# Refining a nanobody against a cyanobacterial TY-Chap domain

The target is a TY-Chap central domain-containing protein from Cyanophyceae: MNFQTEAQKACYQKVADWLPELCDRISYPVAHNPIFSLQVGSATVLVEIRPLYETESIIYIWAYVATEVEVSDDLMLYLLNQNDVFRFGGFSMPEDGDVRFHVTLLGASCQQNEFQLALTEVLESADRYDDLIVKRWGGRRAADSLFDI

The starting binder is a 125-residue nanobody: QVQLQESGGGLVQAGGSLRLSCAASGRTDNIRYMGWFRKAPGKEREFVAAIFIRVDVVYYADSVKGRFAFSRDNAKNTVYLQMNSLKPEDTAVYYCVAFVVVRIPSGKFYRTPYWGQGTQVTVSS

Folding the sequences together gives this model.
Amino acid sequence: MNFQTEAQKACYQKVADWLPELCDRISYPVAHNPIFSLQVGSATVLVEIRPLYETESIIYIWAYVATEVEVSDDLMLYLLNQNDVFRFGGFSMPEDGDVRFHVTLLGASCQQNEFQLALTEVLESADRYDDLIVKRWGGRRAADSLFDI
Amino acid sequence: QVQLQESGGGLVQAGGSLRLSCAASGRTDNIRYMGWFRKAPGKEREFVAAIFIRVDVVYYADSVKGRFAFSRDNAKNTVYLQMNSLKPEDTAVYYCVAFVVVRIPSGKFYRTPYWGQGTQVTVSS
């Protein structure tokens, strides 16, 4: 595993210790990168550990909501308005047509209960909105994108 | 426009392991997904596992969860499928696939698959 800082390494190990109680399976989608792929029921969630300066780290927890969505002003306003309502995290668009939900935490101070709450928020928000967004703006739920050829 | 080179297939006893590799070349900048499908004699082609290449989300078919592990290298042009605890029912030709996804002016997305030639995996009982 390639770490840029000792703080990143410490955070990665802390999160790794929590995960067996919080998900059904863990996989490592990128060789040597500090990224966990989690299976929770039928859902897939990513957890990335990134450095922040020399002495801190960031925990990114996120899941896709939908892919290949028809982007419009109406969609963008909807996503921005919903972001005002969330207690943690929010929607973002990492690529054209992709909608994800994510939460960002400070690594060093993060406790297991805070991590668990953030993970739950990502799972529940992605699931709550996936059918709603696809019904209104097209595209596919993230898992469904891979089964159609 | 995209060429896929598969390797790693072969004959293995039940309970054994194999590691498949697939390297993509050509115009790879629009690849959104890479993955594996398999085709057994007398059966329809079946999804096995795939990755959203730019964000590293991996999805597995239920039949392989916990036994197969998908990964990619840091260059994002080579993907791997580690197949453990192999069963006779895993016997199939395994195809690597890359999906190029582009948006047209109407706002719709086209999804174009590029397939490898396939590699035979045979699991003897």

The site combines a strand surface bearing target Trp62 and Tyr64, acidic loops containing Glu68, Glu95 and Asp96, and a hydrophobic tail with Leu146, Phe147 and Ile149. All structures and binding effects here are computed rather than measured, and may be mistaken.

Numbering runs sequentially along each chain, not by an antibody scheme. Each design adds mutations to the parent, the best binder so far.

## The acidic loops and the strand surface

Once Asp56Ser, Lys108Leu and Arg111Asn are in the binder, predicted affinity is much lower, and no reliable pose emerges. In the parent, Asp56 rests on target Pro29 and Val30, while Lys108 only grazes target Glu70. Arg111 forms a salt bridge with target Glu68 and a hydrogen bond to the backbone of target Asp148. Short, neutral asparagine probably cannot span both, though the other mutations may contribute.

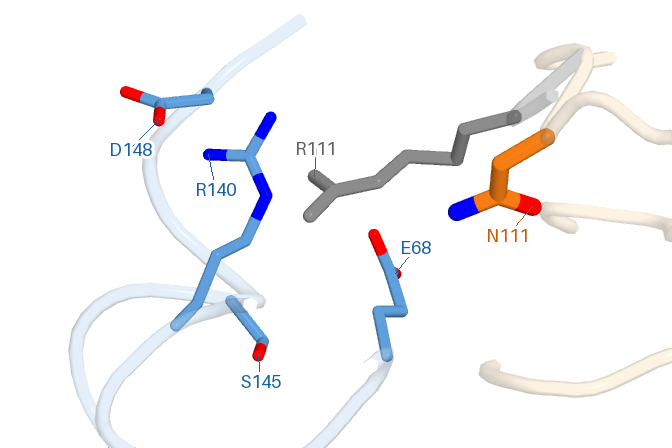
Arg111Asn laid onto the parent's pose near target Glu68, Arg140 and Asp148, with the old side chain gray, the new one orange and target residues blue. In every panel, a dashed line is a polar contact in that particular model; the description keeps to bonds found in a majority of the models.

Next come Phe52Glu, Val55Ile and Phe109Ile. The predicted call is little change in binding, so the parent stays. Glu52 gives up packing on target Thr67 and Leu146 but hydrogen-bonds to target Tyr64. Ile55 keeps only target Trp62, and Ile109 only target Glu68. The pose shifts, and new hydrogen bonds may offset the lost packing.

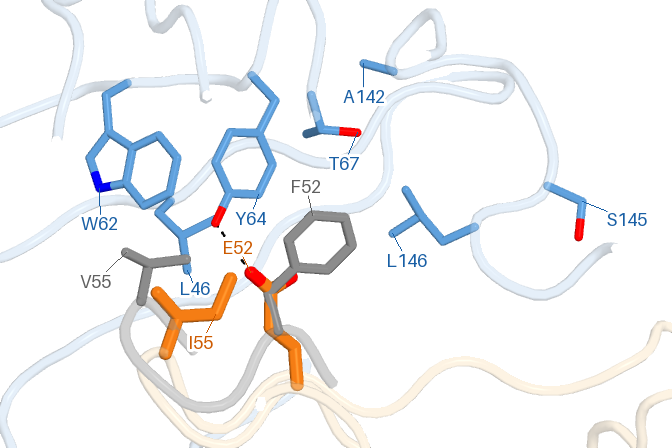
Phe52Glu and Val55Ile near target Trp62, Tyr64, Thr67 and Leu146.

The design with Asp56Trp, Gly107Tyr and Arg111His, compared with the parent, is predicted to reduce affinity sharply. Its placement is uncertain. Two large rings replace small residues, one beside target Pro29 and one near target Glu70. Histidine also lacks arginine's reach and dependable charge, so the bridge to target Glu68 is probably lost.

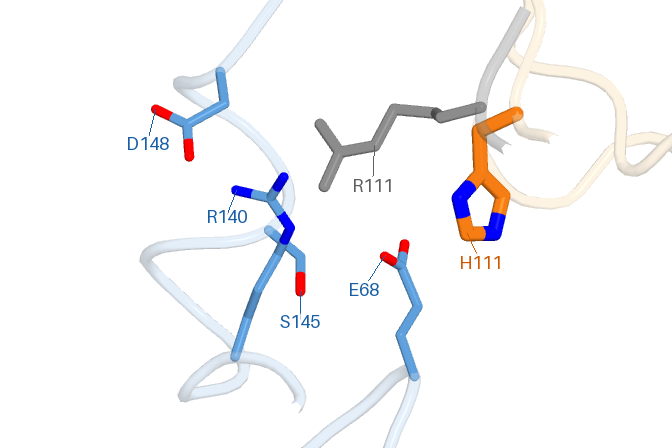
Arg111His laid onto the parent's pose near target Glu68, Arg140 and Asp148.

Provided Arg54Asn, Gly107Asp and Phe109Arg are present, the binder's hold is expected to loosen greatly. The complex has no convincing arrangement. Arg54 can no longer pair with target Glu95, and Asp107 brings negative charge toward target Glu70. Arg109 might seem suited to acidic loops, but it replaces a ring lying across target Glu68, Asp96 and Gly97.

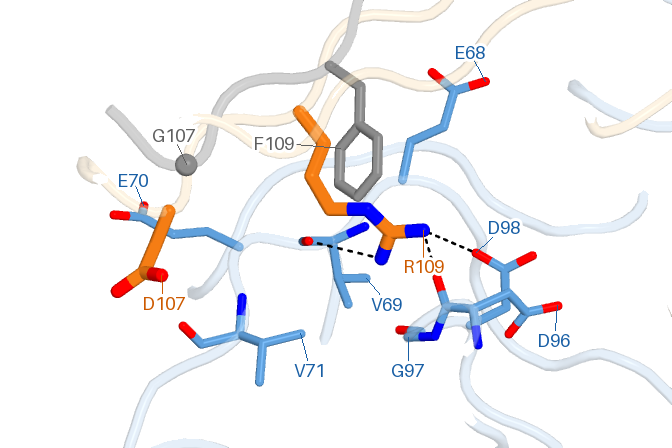
Phe109Arg and Gly107Asp near target Glu68, Glu70, Asp96 and Gly97.

## The tail and its neighbors

When Tyr33Glu, Phe52Tyr and Phe99Trp are modeled, the complex is strongly destabilized, with no trustworthy pose. Binder Tyr33 hydrogen-bonds to target Glu68 in the parent, so glutamate there plausibly brings repulsion. The other mutations enlarge rings already touching target Tyr64 and Ile149, respectively.

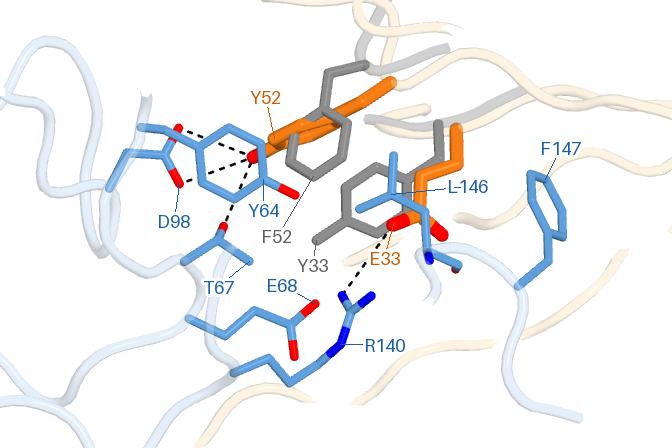
Phe52Tyr and Tyr33Glu near target Tyr64, Glu68 and Leu146.

Basically, Ala50Trp, Gly107Val and Lys108Asp push predicted binding far downward. No dependable pose explains why. Binder Ala50 has no lasting target contact, but that need not mean there is room for tryptophan. Valine restricts a flexible backbone position, and Asp108 reverses a charge near target Glu70.

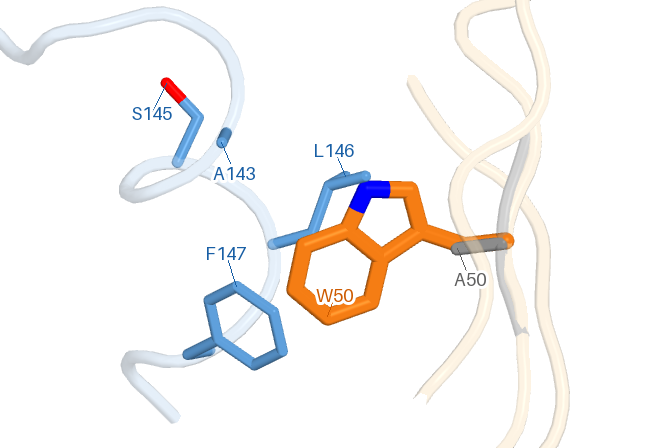
Ala50Trp laid onto the parent's pose near target Leu146 and Phe147.

Once Phe52Asp, Arg103Lys and Pro113Gln are in place, predicted affinity is higher, and this design becomes the parent. Asp52 trades aromatic packing for a hydrogen bond to target Tyr64. Lys103 keeps the salt bridge to target Asp96 and also packs against it. Gln113 reaches target Ile149, whereas proline had no stable partner.

The pose shifts too. Binder Arg32 gains a hydrogen bond to target Tyr64, and binder Asp62 pairs with target Arg25, while binder Arg54 releases target Glu95. No single mutation can take the credit.

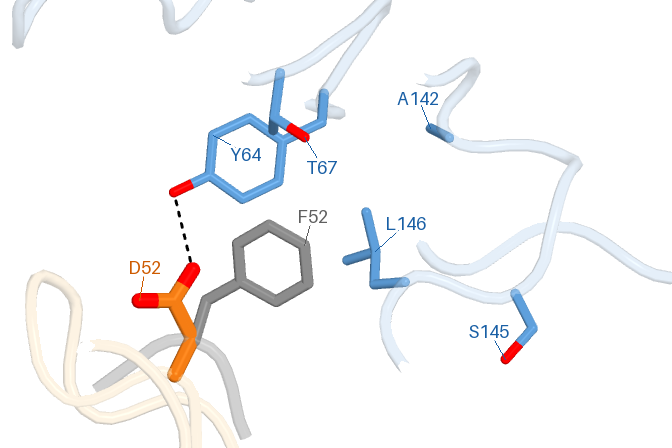
Phe52Asp near target Tyr64, Thr67 and Leu146.

## Around target Trp62, Tyr64 and Asp98

For Arg32Leu, Val55Gln and Phe99Tyr, the predicted call is much weaker binding, without a settled pose. Leucine can reproduce neither of Arg32's polar links, to target Tyr64 and Asp98. The other mutations put polar groups where Val55 meets target Trp62 and Phe99 meets target Phe147, which may be costly if they become buried.

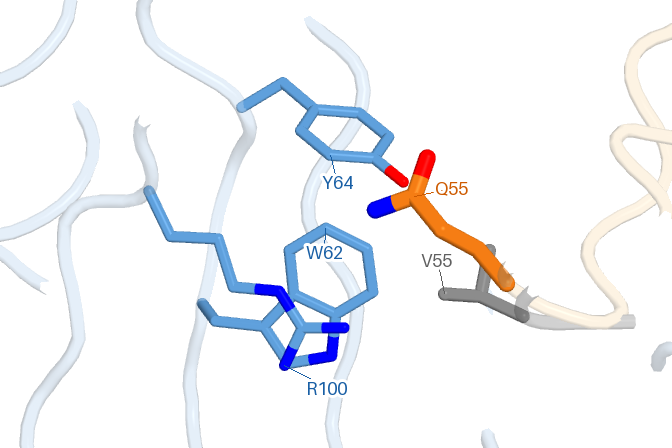
Val55Gln laid onto the parent's pose near target Trp62, Tyr64 and Arg100.

Relative to the parent, the combination of Arg32His, Val58Asn and Phe109Leu is predicted to reduce affinity severely. Its pose is also unresolved. Histidine is a poor substitute in the salt bridge to target Asp98, and leucine offers less surface than the ring covering target Glu68, Val69, Asp96 and Gly97. Binder Val58 only brushes target Val30, so its role is unclear.

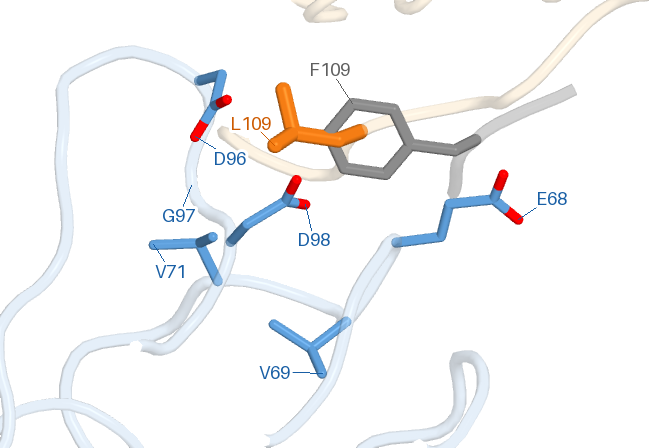
Phe109Leu near target Glu68, Val69, Asp96 and Gly97.

With Val55Ile, Phe109Ile and the reversion Gln113Pro present, the binder's hold is expected to loosen. Ile55 reaches target Tyr64 as well as Trp62, but Ile109 retains only target Glu68, and Pro113 lets go of target Ile149. The salt bridge to target Arg25 also disappears. These losses seem to outweigh the added packing.

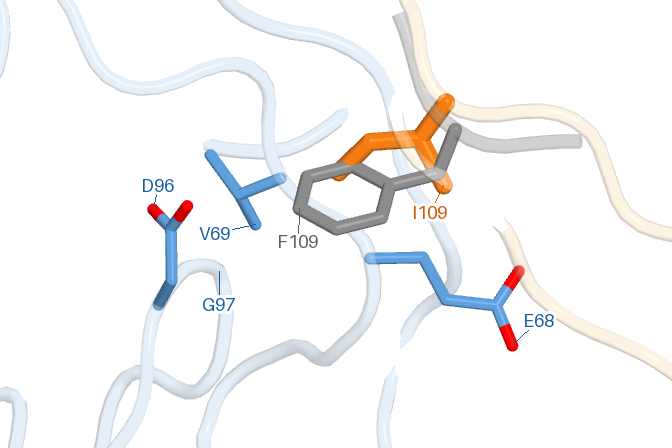
Phe109Ile near target Glu68, Val69, Asp96 and Gly97.

When Val55Ile, Val58Pro and Phe99Ile are modeled, the complex is stabilized, making this the new parent. Ile55 again spans target Trp62 and Tyr64. Pro58 nestles against target Tyr28, Pro29 and Val30, and its rigidity may help hold CDR2 there. Ile99 stays on target Phe147, which binder Val97 and Gln113 now also touch.

Val55Ile has now accompanied neutral, unfavorable and favorable predictions, a reminder that its companions matter.

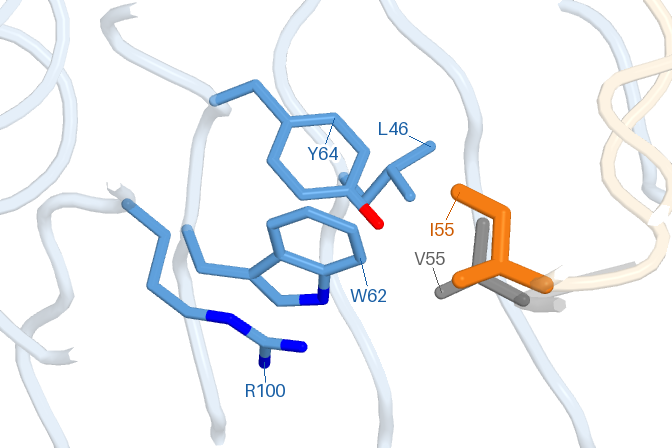
Val55Ile near target Leu46, Trp62 and Tyr64.

## The charged network around target Glu68 and Glu95

Taken together, Asp52Ser, Arg54Asn and Gly107Thr push predicted binding steeply downward. In the parent, Arg54 lies against target Glu95 and forms a salt bridge with target Asp98. Asn54 offers just a hydrogen bond to target Tyr64. Ser52 loses a marginal contact with that tyrosine, and Thr107 remains peripheral. The missing positive charge is a likely cause, consistent with the earlier Arg54Asn design.

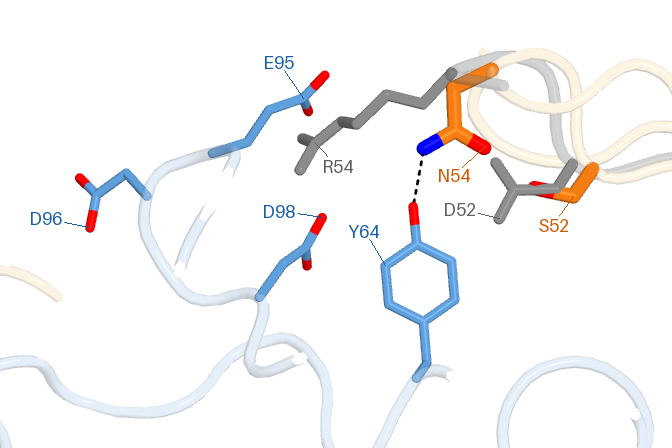
Arg54Asn and Asp52Ser near target Tyr64, Glu95 and Asp98.

Once Ile31Thr, Val101Leu and Val102Thr are in the sequence, predicted affinity is higher, and this design takes over as parent. Leu101 packs on target Glu68 as valine did, and positions 31 and 102 have no persistent target contact before or after. Binder Arg54 gains a hydrogen bond to the backbone of target Asp96, but the contacts do not really explain the gain.

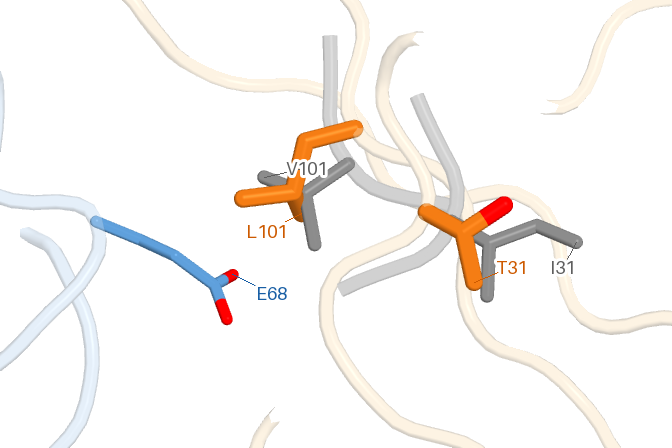
Val101Leu and Ile31Thr, with target Glu68.

For Arg32Pro, Tyr33Leu and Arg111Lys, the predicted call is a large drop in binding. Pro32 loses target Tyr64 and Asp98, although Leu33 still packs on target Leu146 and Phe147. Lys111 loses arginine's salt bridges to target Glu68 and Asp148 and its hydrogen bond to the Leu146 backbone, yet remains near the like-charged target Arg140. Binder Arg54 also loses its links to the acidic loop.

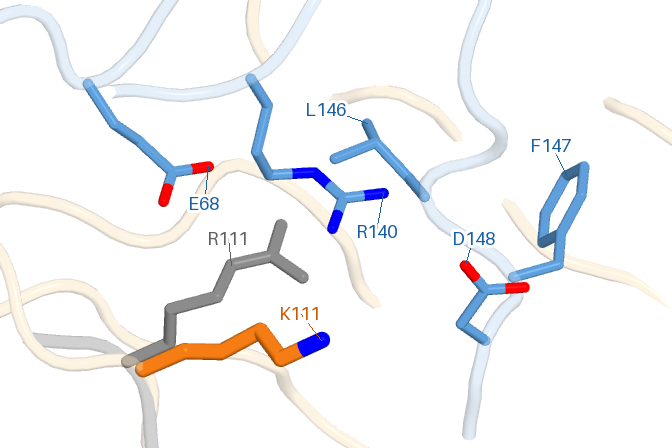
Arg111Lys near target Glu68, Arg140, Leu146 and Asp148.

The design with Tyr33Phe, Leu101Arg and Arg111Lys is predicted to have far lower affinity than the parent. Phe33 preserves packing on the target's tail, and Arg101 adds a salt bridge to target Asp98 and a hydrogen bond to the Asp96 backbone. However, Lys111 again forms neither salt bridge. Charge alone appears insufficient here, perhaps because arginine's broad guanidinium group can engage several partners at once.

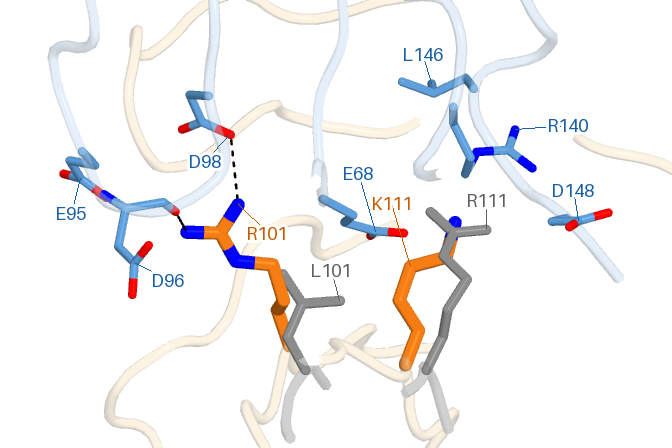
Arg111Lys and Leu101Arg near target Glu68, Asp96, Asp98 and Asp148.

## What this target wants

The best design is the parent formed by adding Ile31Thr, Val101Leu and Val102Thr. It also carries Phe52Asp, Val55Ile, Val58Pro, Phe99Ile, Arg103Lys and Pro113Gln. It is predicted to bind far better than the start, with a confidently modeled interface.

Its sequence is: QVQLQESGGGLVQAGGSLRLSCAASGRTDNTRYMGWFRKAPGKEREFVAAIDIRIDVPYYADSVKGRFAFSRDNAKNTVYLQMNSLKPEDTAVYYCVAIVLTKIPSGKFYRTQYWGQGTQVTVSS

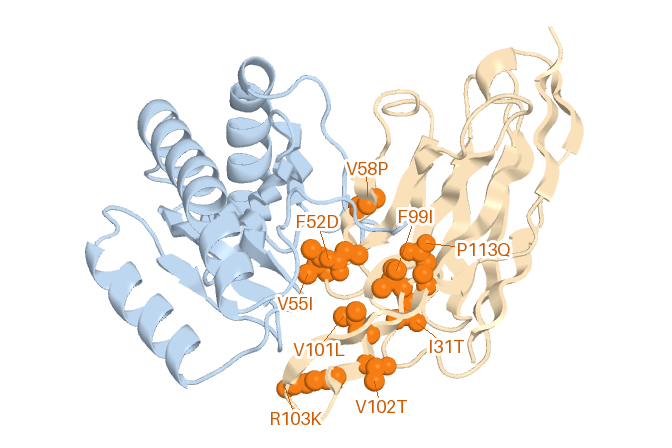
The whole final complex, with the target pale blue, the binder pale orange and side chains that differ from the start as orange spheres.

The predictions favor positive side chains facing the target's acids: binder Arg32 at Asp98, Arg54 at Glu95 and Asp98, Lys103 at Asp96, and Arg111 between Glu68 and Asp148. They also favor a flat ring, binder Phe109, across the acidic loops.

Elsewhere, they favor close hydrophobic packing. Binder Ile55 covers target Trp62 and Tyr64, and binder Val57 and Pro58 meet target Pro29. Binder Tyr33, Phe37, Phe47, Ala50, Val97, Ile99 and Gln113 surround target Phe147.

The changes to avoid are replacing binder Arg32, Arg54 or Arg111, shrinking Phe109, and adding bulk at Ala50 or Gly107. Because mutations always come in groups, these remain inferences from the predictions rather than isolated effects.